The starting design was a 70-residue helical minibinder modelled against pyruvate synthase, possibly a single domain of the enzyme. Its first helix lay against the target's helices, its second ran from there across a strand to a loop, and its third touched that same loop.

Target sequence: MIEIRIHGRGGQGAVTSSKLAGLAASIEGKYGQGLPFYGFERRGAPVEVYLRFDERPILVSSRVYEPDGIIVLDPILAELEGVVAQGLREGGFAVLNTLKDPGEIGYAGRLSRVAAVDATGIALKTLGQPITNTAILGAFARATDVVKLSSLEEAVRQILPGRFHGANIEALRTAYDETRVREM

Starting design: MFFGLFILDLFQDKVDNGKKLPEKSIFNRVMKNQKGDLDYLKKNYDKLSKEEQKEFEYYSKIYKELDKYQ

Here is the predicted structure of the unmutated complex.
């Protein structure tokens, strides 16, 4: 089982990220679970979504306190080690929306893999809006191969309205190609 | 929320609105995966919360309706 914590802010689409990743896992014959935490229901407030993936069905429904990896939608949160890296296992991974190189991340030294992508810039170019939920999944696929890029593209076609398919698939592909990954 | 089982709602909404389901090989693979989730929840039914039990029963009914498209 792989346990992941998604960190974002209200309006950045962390729940949609979890749905896309879960359908992608199901397309690949894997089992996925997403559990949103709605501690702060205000726009701009921090939001957490807990992801689990396994080769077997998942019964666990608790929060992820000690994640194997993190996905961070918000570039300001990516700098907040005390928030996004809390309980993150040594040798785990991070997939970060940041302009910084992976080696410049203060908590990178205890991780096996750090991925950095300008998901905000990609979202602005492709969608016209700074909604990073799709782009960050391209970085996630590149960094971890937990789900494949092609499965995420199909998940976009099934979940999002048709008028948004082209731009979101471009966001996935661009982020996949531009993600900088450092292995430790 | 059982994030994996929302896929059954997604597919049922497509059928109800005359929208296209995924290509058959993909649809059948996803449905097999959803069956695996439902079978595991059924085996563990007494360990589920009341809310989880209601979600299981809801999604089990939707699975039965969608099964005819496999």
């Amino acid at each position: 089982m792989i346990e992941i914590r998604i960190h974002g802010r209200g309006g950045q689409g962390a729940v949609t990220s979890s749905k896309l990743a879960g359908l992608a896992a199901s397309i690949e014959g894997k089992y996925g679970q997403g559990l949103p935490f709605y501690g702060f229901e205000r726009r701009g407030a921090p939001v957490e979504v807990y992801l689990r993936f396994d080769e077997r069905p998942i019964l666990v429904s608790s929060r992820v306190y000690e994640p194997d990896g993190i996905i961070v939608l918000d570039p300001i949160l990516a700098e907040l080690e005390g928030v996004v890296a809390q309980g993150l296992r040594e040798g785990g991974f991070a997939v970060l929306n940041t302009l910084k190189d992976p080696g410049e991340i203060g908590y990178a030294g205890r991780l096996s893999r750090v991925a950095a992508v300008d998901a905000t810039g990609i979202a602005l170019k492709t969608l016209g809006q700074p909604i990073t939920n799709t782009a960050i999944l391209g970085a996630f696929a590149r960094a971890t191969d937990v789900v494949k890029l092609s499965s995420l593209e199909e998940a976009v076609r099934q979940i999002l309205p048709g008028r948004f398919h082209g731009a979101n698939i471009e966001a996935l592909r661009t982020a996949y190609d531009e993600t900088r990954v450092r292995e430790m | 929320m059982f994030f994996g089982l929302f896929i059954l709602d997604l597919f049922q909404d497509k059928v109800d609105n005359g929208k296209k389901l995924p290509e058959k090989s993909i649809f059948n693979r996803v449905m097999k995966n959803q069956k695996g989730d439902l079978d595991y929840l059924k085996k563990n039914y007494d360990k589920l919360s009341k809310e989880e039990q209601k979600e299981f029963e809801y999604y089990s009914k939707i699975y039965k309706e969608l099964d005819k498209y496999q």

All structures and binding effects described here were inferred by computation, not observed in experiments. Each variant was made from, and compared with, the best design so far, called the baseline.

Phe3→Glu was predicted to be severely damaging. In helix 1, the phenylalanine had rested against the target's Ser18, Lys19, Gln33 and Gly34, whereas the variant could not be placed reliably on the target. A carboxylate was probably a poor substitute for a broad nonpolar ring, even near a lysine.

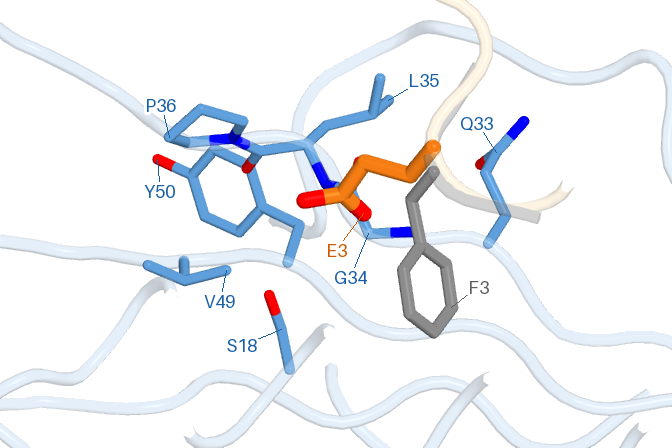
Phe3→Glu overlaid on the baseline pose near target Ser18, Gln33 and Gly34, with the old side chain gray, the new one orange and target residues blue. Here and below, any dashes link polar atoms that lie close in one sampled model; the description keeps to bonds found in a majority of the models.

With Pro22→Ser, predicted affinity decreased sharply. The proline, in the loop between helices 1 and 2, had leaned on the target's Gln158, and without it the binding mode became uncertain. Serine offers less nonpolar surface and may also have loosened the loop.

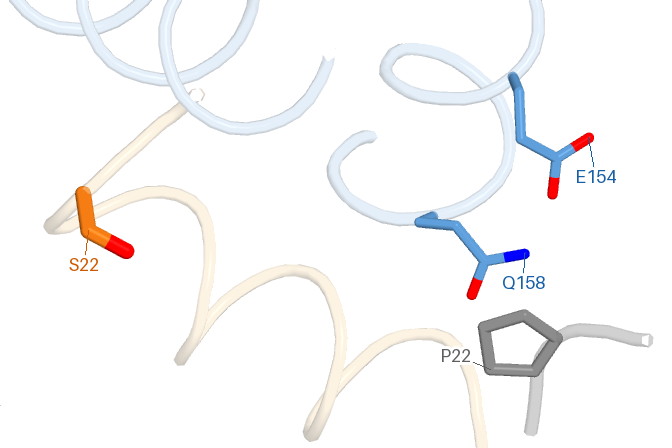
Pro22→Ser overlaid on the baseline pose, with target Glu154 and Gln158.

Arg29→Phe was expected to give a much weaker binder. This helix 2 arginine had hydrogen-bonded to the backbone of the target's Ile27. A phenyl ring cannot donate that bond, which may explain why no dependable complex emerged.

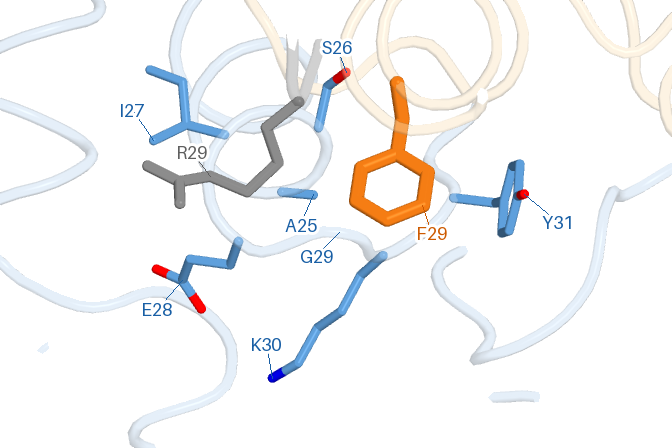
Arg29→Phe overlaid on the baseline pose, beside target residues Ala25 to Tyr31.

Asn44→Met was predicted to weaken binding greatly. The asparagine, late in helix 2, had touched the target's Leu59, and the variant had no trustworthy placement. Methionine would seem a natural partner for leucine, so the contact alone did not explain this result.

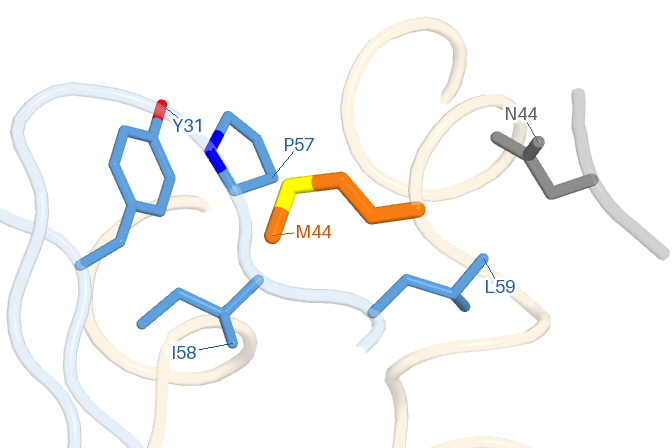
Asn44→Met overlaid on the baseline pose, near target Pro57, Ile58 and Leu59.

Phe6→Asp was predicted to be very harmful. The helix 1 ring had lain against the target's Lys19 and Ile159, and the model could not settle on a pose without it. A short, charged aspartate presumably could not cover the isoleucine or the hydrocarbon stem of the lysine.

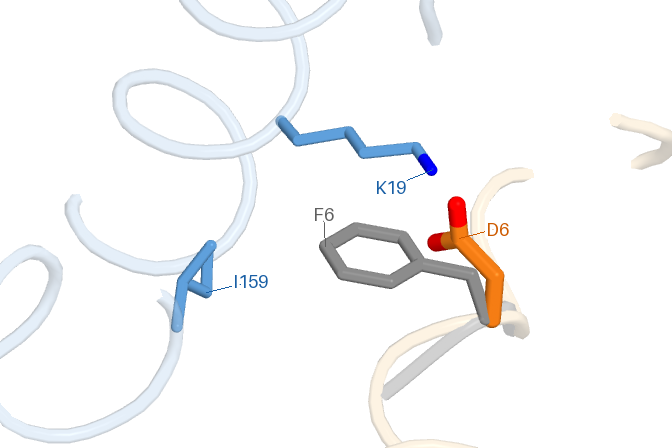
Phe6→Asp overlaid on the baseline pose, with target Lys19 and Ile159.

Gln53→Arg brought a large decrease in predicted affinity. The glutamine, in helix 3, had made no consistent contact with the target, yet the variant's position became unreliable. The contacts offered no explanation.

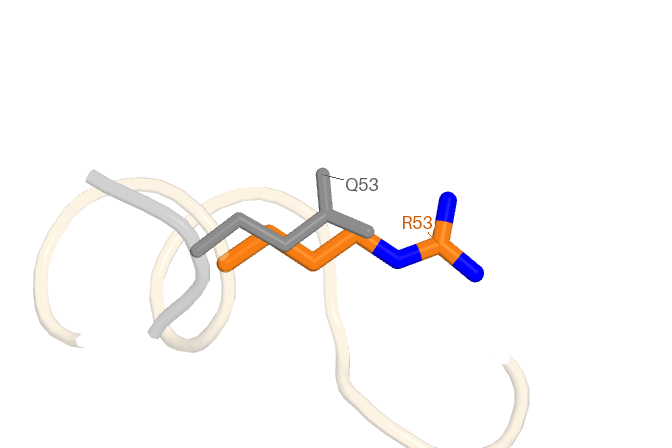
Gln53→Arg, with no target residue close enough to be drawn.

Val30→Leu was predicted to be highly damaging. In helix 2, the valine had nestled against the target's Leu23, Ser26 and Ile27, while the leucine variant found no convincing fit. Both side chains are hydrophobic, so the extra length or different branching was the likely cause.

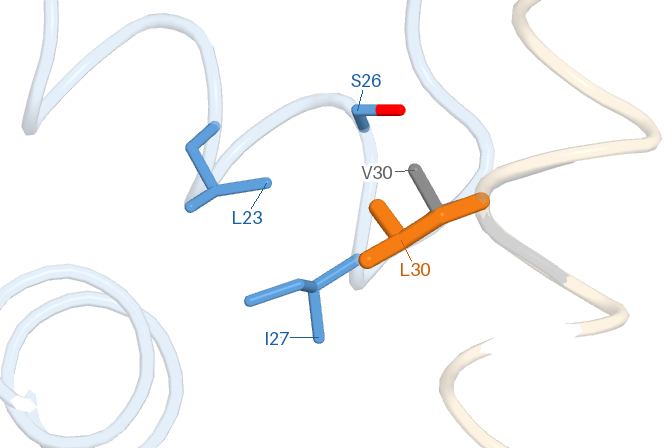
Val30→Leu overlaid on the baseline pose, with target Leu23, Ser26 and Ile27.

Tyr40→Phe was predicted to strengthen binding, and this variant became the baseline. Both rings lay against Pro57 and Leu59 in the target's loop. The tyrosine hydroxyl had formed no hydrogen bond with the target, so removing it plausibly spared a polar group an unrewarding position beside nonpolar side chains.

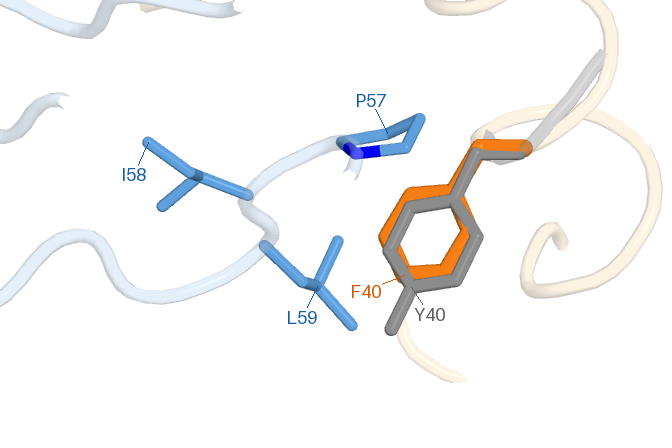
Tyr40→Phe, with target Pro57, Ile58 and Leu59.

Val30→His was expected to make a far weaker binder. The valine's fit against the target's Leu23, Ser26 and Ile27 again gave way to an uncertain pose. Histidine is more polar than leucine, but both are larger than valine, suggesting that this site had little spare room.

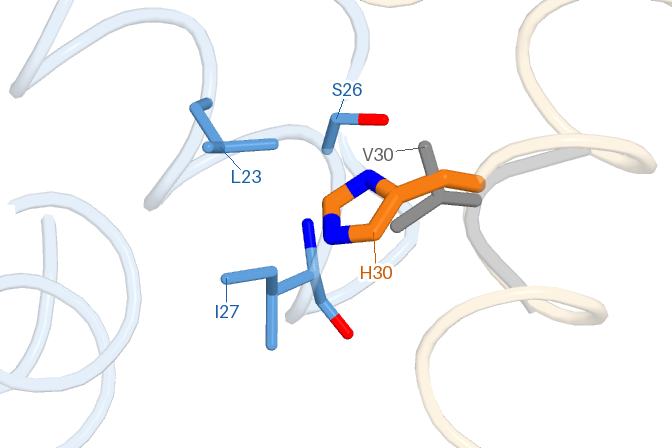
Val30→His overlaid on the baseline pose, with target Leu23, Ser26 and Ile27.

Phe2→Arg was predicted to be tolerated, with essentially no change, and was not carried forward. The phenylalanine, just ahead of helix 1, had lacked a persistent target contact. Arginine touched the target's Leu35 and hydrogen-bonded through its backbone to the target's Gln33. However, the binder's Phe3 lost contact with Lys19 and its Asn44 with Leu59, so gains and losses may have cancelled.

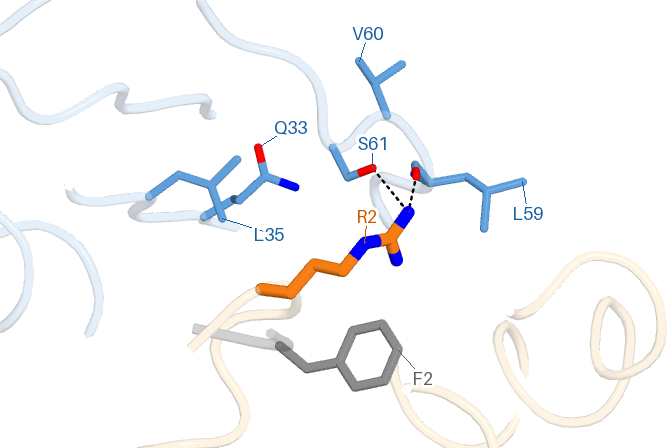
Phe2→Arg, near target Gln33, Leu35 and Leu59.

For Lys47→Ser, predicted affinity decreased steeply. In the baseline, this lysine near the end of helix 2 had reached the target's Leu59, but the serine variant could not be docked with any certainty. Lysine's long hydrocarbon stem may have provided cover that serine was too short to supply.

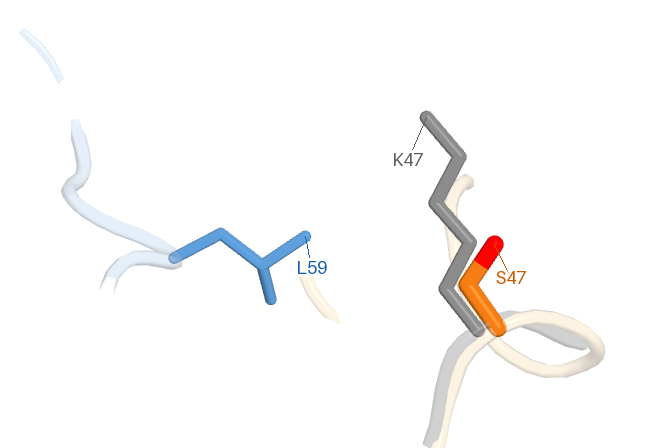
Lys47→Ser overlaid on the baseline pose, with target Leu59.

Asp37→Ala was predicted to be advantageous and joined Phe40 in the new baseline. Before and after the edit, this helix 2 position sat against the target's Tyr31, although the binder's Phe3 lost its contact with the target's Gln33. Alanine probably suited the aromatic neighbour better than a carboxylate did, and it also favors helix formation.

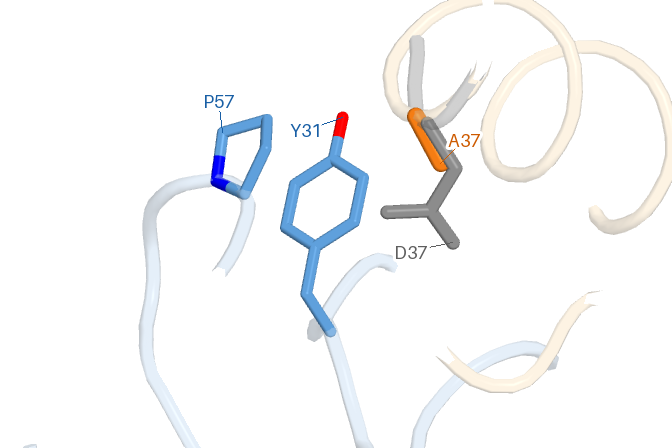
Asp37→Ala, with target Tyr31 and Pro57.

Asn33→Gln was predicted to weaken binding markedly. In helix 2, the asparagine had hydrogen-bonded to the target's Ser26 and the backbone of its Lys30, while resting against Ser26 and Tyr31. Glutamine kept all of these and also touched Gly29, so the contacts did not account for the loss. The longer side chain may have been strained in the same space.

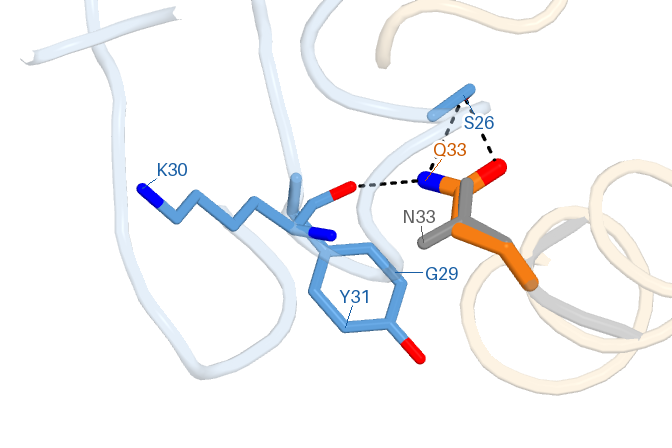
Binder Asn33→Gln, with target Ser26, Gly29, Lys30 and Tyr31.

Phe6→Tyr was predicted to be harmless but no improvement, and the baseline kept phenylalanine. By this stage the ring's only steady partner was the target's Lys19. Tyrosine preserved that contact and added hydrogen bonds to the backbone of Lys19 and Leu23, perhaps just repaying the cost of taking its hydroxyl out of water. Together with the aspartate variant, this suggested that the ring was what mattered.

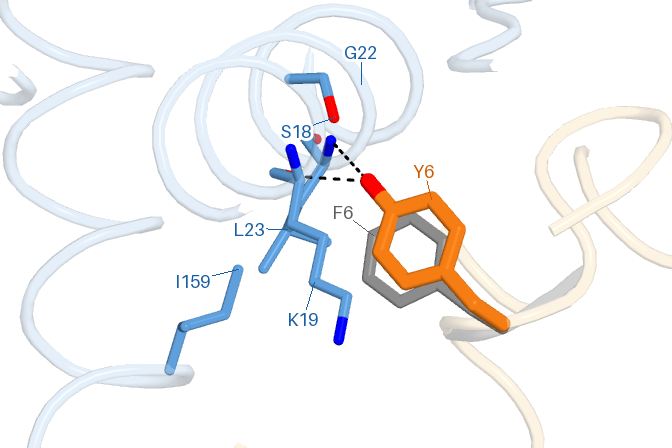
Phe6→Tyr, near target Lys19, Leu23 and Ile159.

With Asn33→Thr, predicted affinity increased, and the edit was kept. Threonine retained the hydrogen bond to the target's Ser26 and lay against Ser26, Gly29 and Tyr31, but gave up the bond to the Lys30 backbone. The binder's Ile26 also gained contact with the target's Ile27. Since glutamine had reached Gly29 too, the likelier advantage was a compact side chain that let helix 2 settle more closely.

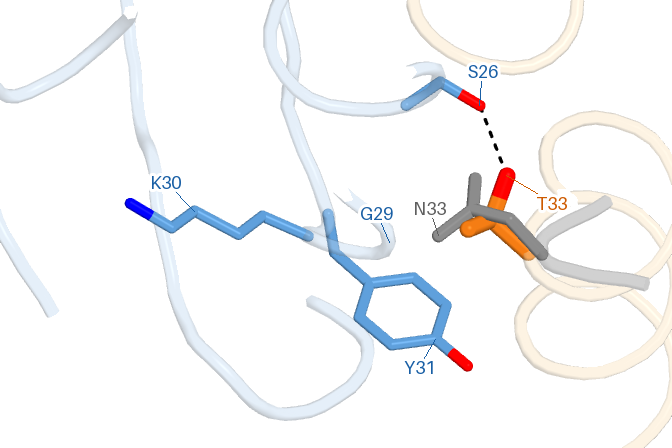
Binder Asn33→Thr, with target Ser26, Gly29, Lys30 and Tyr31.

The best design overall carried Asn33→Thr + Asp37→Ala + Tyr40→Phe, all along one face of helix 2. It was expected to be a much stronger binder than the starting design, and its interface was modelled with confidence.

Final design: MFFGLFILDLFQDKVDNGKKLPEKSIFNRVMKTQKGALDFLKKNYDKLSKEEQKEFEYYSKIYKELDKYQ

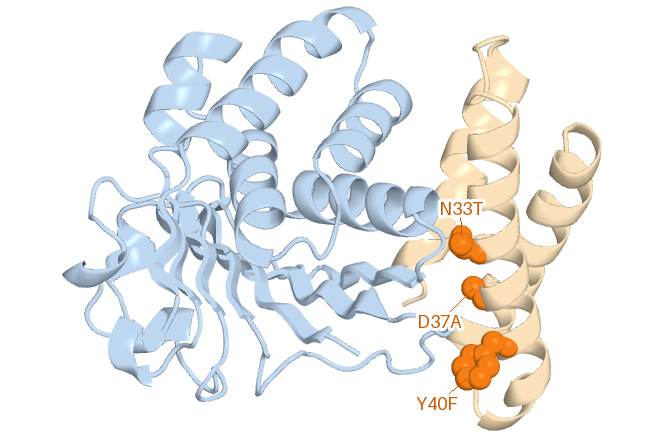
The whole final complex, with the target pale blue, the binder pale orange and the side chains that differ from the start as orange spheres.

On this target, the predictions favored a close, largely nonpolar fit along helix 2. That meant valine at binder position 30 against Leu23, Ser26 and Ile27, a compact hydrogen-bonding threonine at 33 for Ser26, alanine at 37 against Tyr31, and phenylalanine at 40 over Pro57 to Leu59. They also favored keeping the binder's Arg29 for its bond to the Ile27 backbone, an aromatic ring at 6 against Lys19, and Pro22 against Gln158. The binder's Ile7, Leu10, Lys14, Ile26 and Glu52 completed the interface but were never varied.

The predictions argued against acidic replacements for the binder's Phe3 and Phe6, larger side chains at 30 and a longer one at 33. They also supported leaving its Asn44, Lys47 and Gln53 alone, although each was tested with only one substitute, and Lys47 and Gln53, like Phe3, made no steady target contact in the final model. Extra hydrogen bonds did not by themselves raise predicted affinity, and the gains came from making side chains already at the interface smaller or less polar.